Tuning a nanobody against a TerB family protein

The starting design was a 113-residue nanobody that sat against a largely helical surface of its target, a TerB family tellurite resistance protein from a Sphingobacteriaceae bacterium. All structures and binding effects here were computed, so they are informed guesses and not measurements.

Target sequence: MFRKDYLQRQFEEFGKVLATILGFKKSGDMQSFENEIEKAVKTFTALELDALLKMDLESFEKMVKHNETLRPDQIKILADLFYERSFVFDKQEQAEDMKDMLSRAYFLYKRYTQELTANEFNLEVNYRLQMITEIIHQPNLQ

Starting nanobody: DVQLQASGGGSVQAGGSLRLSCVASQNISDFLLVGWYRQVPGSQRERVALIAGGVLYYAGSVEGRFTISRDNAKNSIYLQMNNLKPEDSAVYYCRAMLYGSYWGQGTQVTVSS

Residues are numbered sequentially along each chain, without an antibody numbering scheme. The nanobody's CDR1 loop laid Leu32 against the target's Tyr83, Phe87 and Met131, and Leu33 against Met131, Glu134 and Ile135. Target Glu134 also made a hydrogen bond with framework Tyr37 and a salt bridge with CDR3's Arg95. CDR2 covered a neighboring patch that included the target's Asp90, Ala95, Met98 and Lys99. Each round altered the best design so far, called the reference, and was compared with it.

Round 1 paired Y57R in CDR2 with R95K in CDR3. Judging by the prediction, they probably left the nanobody binding far less tightly. Tyr57 had rested on the target's Ala95, Lys99 and Ile135, and Arg95 had paired with Glu134, but the variant could not be placed reliably. An arginine near target Lys99 may have been repelled, or the shorter lysine may have served Glu134 poorly.

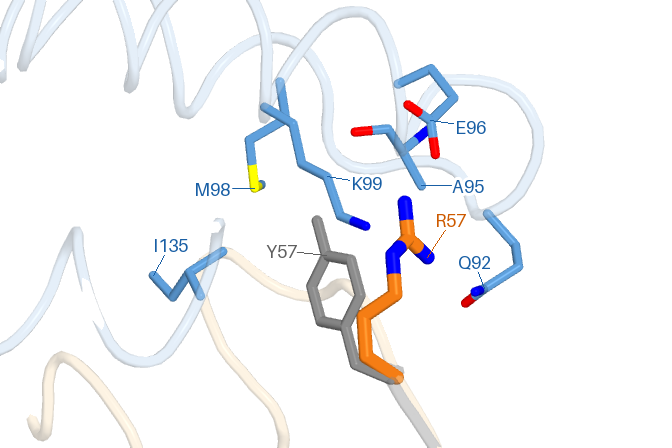
Y57R laid onto the earlier design's pose, with the old side chain gray, the new one orange and target residues, including Ala95, Lys99 and Ile135, blue. The close-ups each come from a single predicted structure, whose polar contacts are dashed; the text counts only contacts that most of the models share.

With G100R, in round 2, the nanobody was expected to bind much less tightly. Gly100 in CDR3 had only grazed the target's Tyr127, and the variant had no trustworthy pose to inspect. Glycine fits tight spaces and allows unusual backbone shapes, so the loop may have needed it for reasons other than contact.

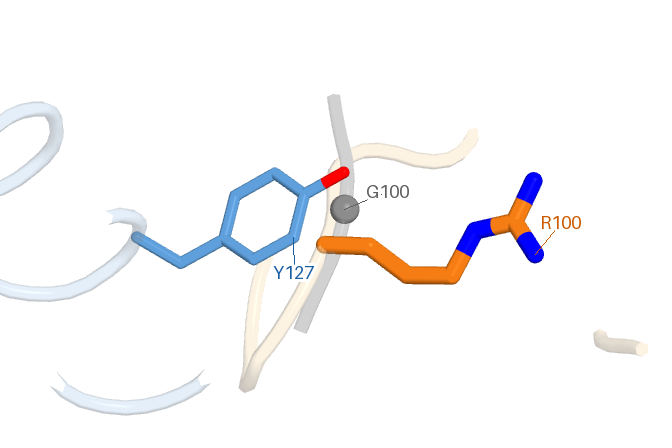
G100R beside the target's Tyr127.

In round 3, Y57L appeared to improve predicted binding. Leucine kept the tyrosine's contacts with target Lys99 and Ile135 and gave up Ala95, while the nanobody's Ala52 gained a contact with target Met98. A smaller nonpolar side chain may have let CDR2 settle more comfortably against the helices. This variant became the reference.

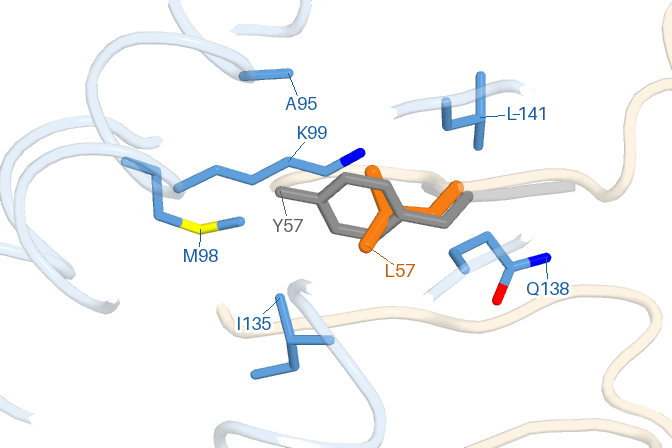
Y57L among the target's Ala95, Met98, Lys99 and Ile135.

Round 4 combined L33W and R95Y, which probably left the modelled binding far weaker. No dependable arrangement of the two proteins emerged. Tryptophan may have been too large for the place Leu33 held against target Met131, Glu134 and Ile135, and tyrosine could not supply the charge that Arg95 had offered Glu134. Either substitution could have been responsible.

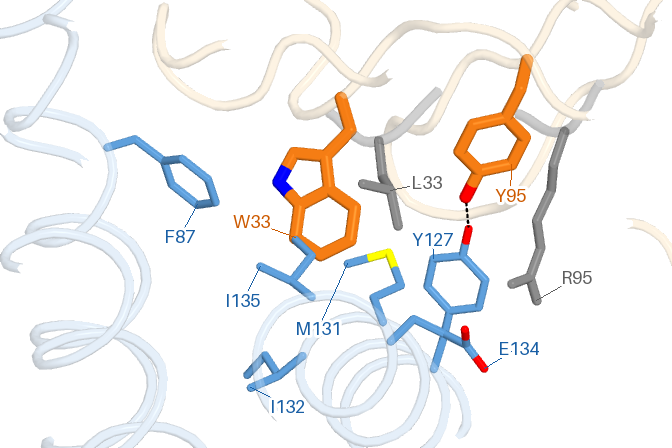
L33W and R95Y with the target's Phe87, Tyr127, Met131, Glu134 and Ile135.

With L98M, in round 5, the nanobody was expected to bind about as tightly as before. Both leucine and methionine at this CDR3 position merely brushed the target's Tyr127 and Met131. Exchanging similar nonpolar side chains at the fringe of the interface apparently mattered little, and the reference kept its leucine.

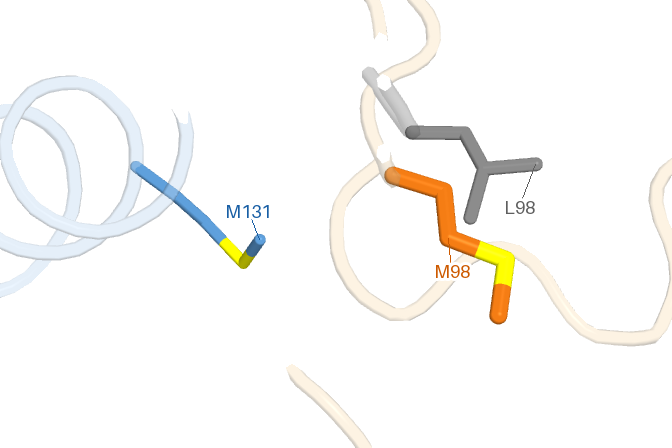
L98M near the target's Met131.

In round 6, G54R and V55I together appeared to strengthen predicted binding. Gly54 in CDR2 had hardly reached the target's Asp90, whereas arginine lay against it, bringing a positive side chain to an acidic one. Ile55 kept valine's contacts with target Asp90, Ala95 and Met98 and extended to the loop residues Phe89, Lys91 and Gln92.

Nearby, the nanobody's Leu56 gained packing against target Gln92, while its Leu57 lost touch with Ile135. Charge matching and fuller packing were both plausible benefits, but the round could not separate them. Both substitutions joined Y57L in the reference.

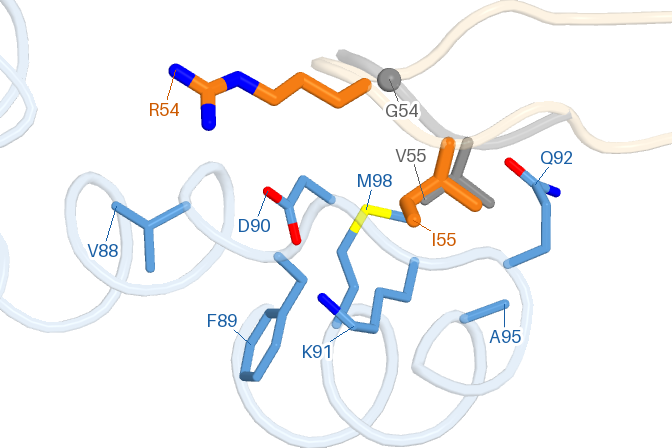
G54R and V55I with the target's Phe89, Asp90, Lys91, Gln92, Ala95 and Met98.

Round 7 tried I55W, which by the prediction probably left the nanobody binding far less tightly. Ile55 had nestled between the target's Phe89 to Gln92 loop and the helix carrying Ala95 and Met98. With tryptophan there, the binding mode became uncertain, which suggested that a rigid double ring was more than this niche could hold.

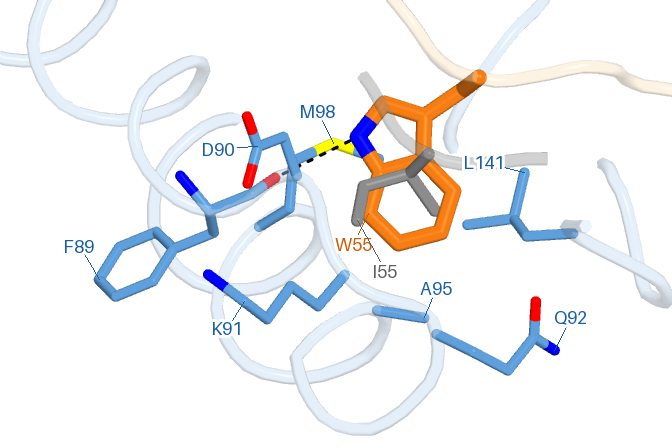
I55W with the target's Phe89, Asp90, Gln92, Ala95 and Met98.

With I55M and L57Y, in round 8, binding was expected to be much weaker. Methionine replaced the branched isoleucine beside the target loop, and tyrosine returned where leucine had touched target Lys99. No reliable complex was found. Tyrosine had already fared worse than leucine at position 57, but the starting design had accommodated it, so the flexible methionine or the combination may also have contributed.

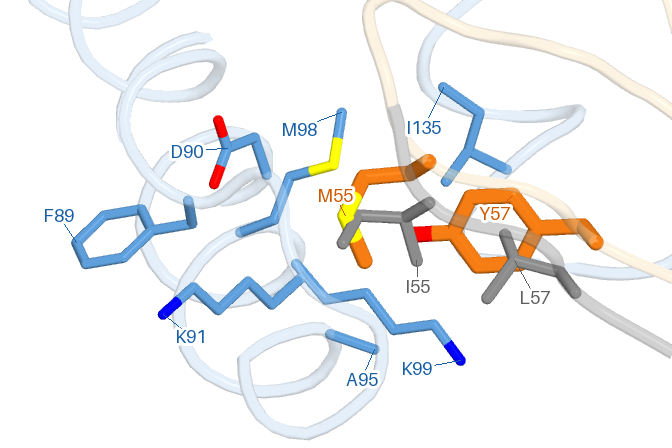
I55M and L57Y with the target's Asp90, Ala95, Met98, Lys99 and Ile135.

In round 9, R54K appeared to have essentially no effect on predicted binding. Lysine leaned on the target's Asp90 as arginine had, suggesting that either long, positive side chain suited this spot. The reference retained arginine.

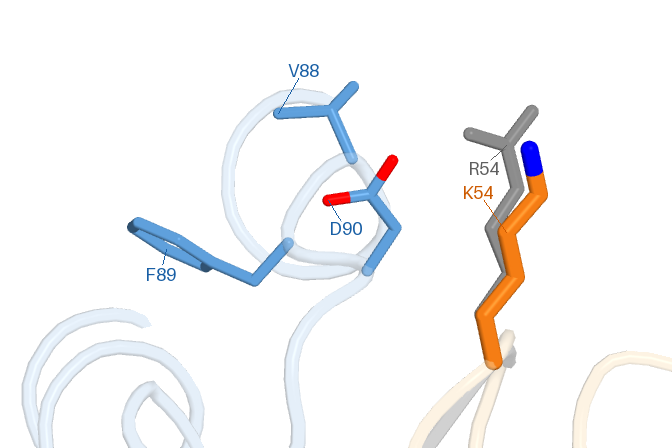
R54K beside the target's Val88, Phe89 and Asp90.

Round 10 tested R54I, which probably left the computed binding far weaker. Isoleucine still touched target Asp90, added a backbone hydrogen bond to it, and reached Glu93, Gln94 and Ala95. However, the nanobody shifted, and its Leu32, Ala52 and Ile55 lost their respective contacts with target Tyr83, Met98 and Phe89. The new local contacts seemingly came at the expense of the overall fit.

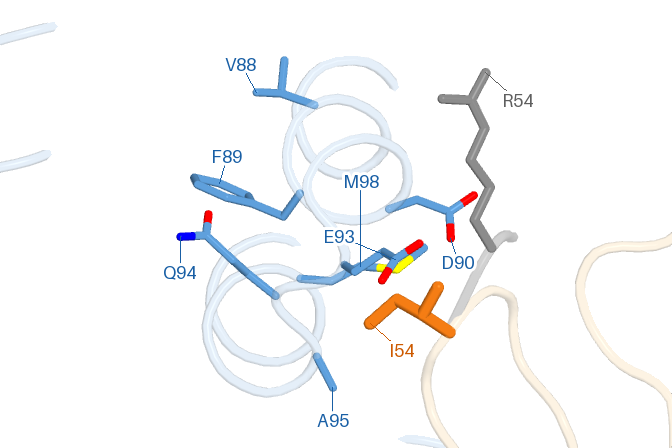
R54I with the target's Asp90, Glu93, Gln94 and Ala95.

With L33I and Y99E, in round 11, the nanobody was expected to bind less tightly. Ile33 kept target Met131 and Ile135 but lost leucine's contact with Glu134. In CDR3, Glu99 rested against target Tyr127, which Tyr99 only skimmed in the reference. Other contacts moved too, with framework gains at target Glu134 and His137 and CDR losses at Tyr83, Phe89 and Gln92. Altered branching at position 33 or the new negative charge could have been the cause.

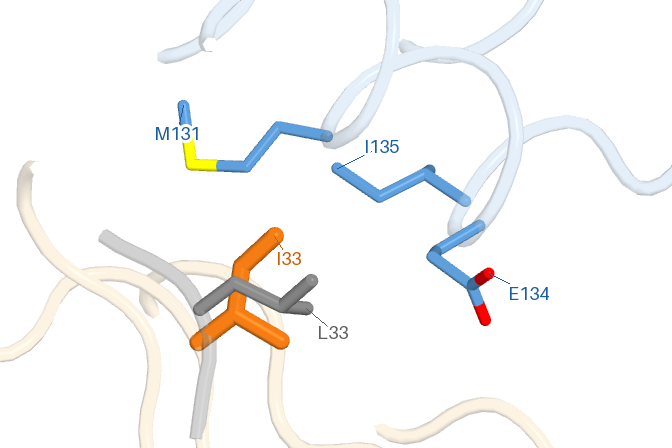
L33I with the target's Met131, Glu134 and Ile135.

In round 12, L32S appeared to leave predicted binding about the same. Serine still touched the target's Phe87 and Met131 and replaced leucine's packing against Tyr83 with a hydrogen bond, while the nanobody's Leu33 slipped off target Glu134. The polar bond may have offset the lost nonpolar surface. The substitution was not carried forward.

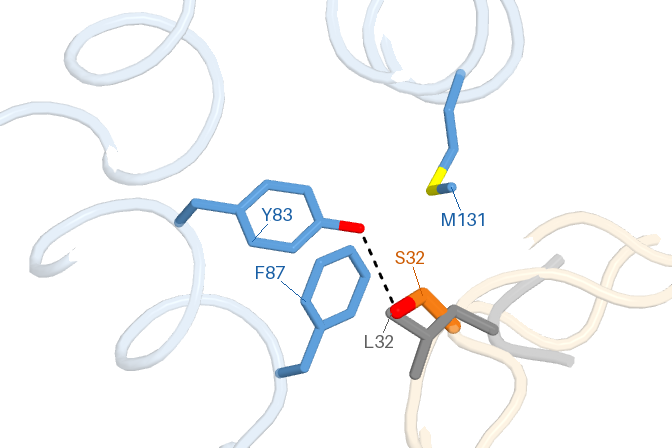
L32S with the target's Tyr83, Phe87 and Met131.

Round 13 brought I55T and Y99L, and the prediction was that they probably loosened binding greatly. Thr55 made a hydrogen bond to the backbone of target Phe89 and kept Ala95 and Met98, but lost isoleucine's packing along the Phe89 to Gln92 loop. Leu99 met target Glu124 in place of tyrosine's faint contact with Tyr127. The hydrogen bond may have been poor compensation for the lost packing, though the change at position 99 could also have hurt.

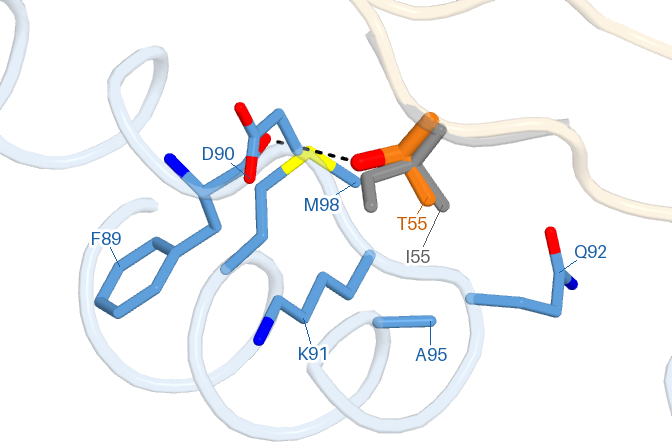
I55T with the target's Phe89, Asp90, Lys91, Gln92, Ala95 and Met98.

With L32V, in round 14, the nanobody was expected to bind roughly as tightly as the reference. The shorter valine held on to target Phe87 and Met131 but no longer reached Tyr83. Target Gln92 meanwhile gained a backbone hydrogen bond with the nanobody's Arg54 and lost contact with its Ile55. Packing against Tyr83 seemed dispensable here, and the reference stayed as it was.

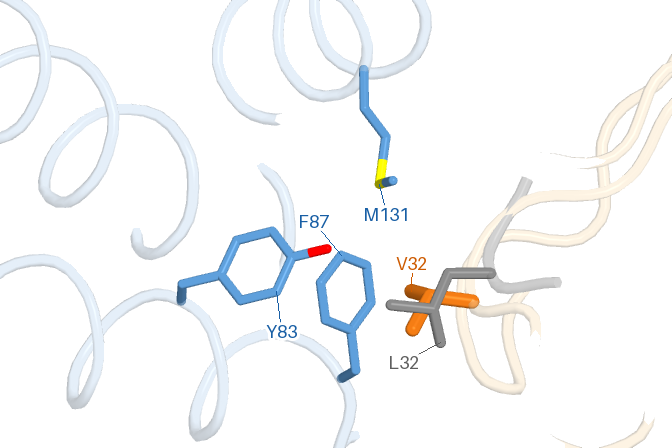
L32V with the target's Tyr83, Phe87 and Met131.

In round 15, L32K appeared to improve predicted binding. Lysine preserved leucine's contacts with target Tyr83, Phe87 and Met131 and added a salt bridge to Glu84, despite lying near the target's positively charged Lys25. The nanobody's Tyr37 also gained packing against Glu134, and its Arg54 a backbone hydrogen bond to Gln92. Lysine's hydrocarbon stem presumably did the work of leucine while its tip offered a charge that leucine, serine and valine all lacked. This variant became the reference.

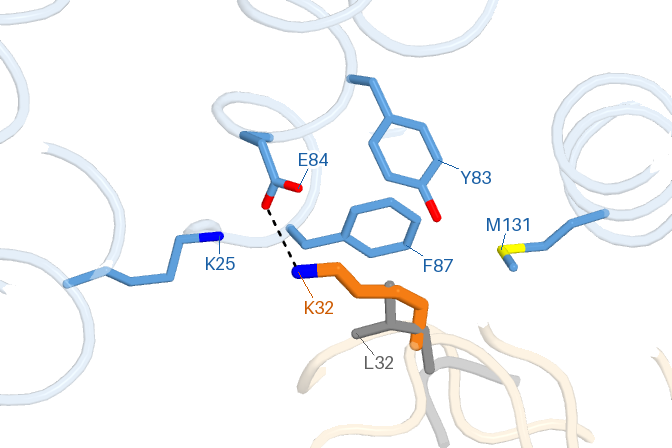
L32K with the target's Lys25, Tyr83, Glu84, Phe87 and Met131.

The best design overall carried L32K, G54R, V55I and Y57L, and was predicted to bind far better than the start. Its interface was modelled with confidence and included a salt bridge from the nanobody's Arg54 to target Asp90.

Final nanobody: DVQLQASGGGSVQAGGSLRLSCVASQNISDFKLVGWYRQVPGSQRERVALIAGRILLYAGSVEGRFTISRDNAKNSIYLQMNNLKPEDSAVYYCRAMLYGSYWGQGTQVTVSS

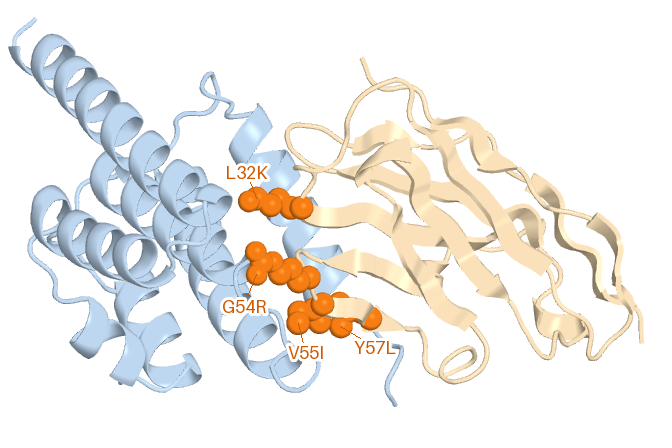
The whole final complex, with the target pale blue, the nanobody pale orange and the side chains that differ from the start as orange spheres.

For this target, the predictions favored a binder that combined nonpolar packing with positive charges placed beside acidic residues. Nanobody position 32 tolerated smaller side chains but did best with lysine, which covered target Phe87 and Met131 and reached Glu84. Position 54 suited arginine or lysine next to target Asp90. Moderately sized, branched nonpolar side chains served the neighboring sites, with Ile55 against the target loop, Ala95 and Met98, and Leu57 against Lys99. The nanobody's Leu33, Tyr37, Arg95 and Met97 held the patch around target Met131 and Glu134.

The predictions argued against tryptophan at nanobody position 55, isoleucine at 54 and arginine in place of Gly100, the last a reminder that positive charge did not help everywhere. They also favored leaving Leu33, Arg95 and Tyr99 alone and avoiding methionine or threonine at 55, though that evidence came only from paired substitutions.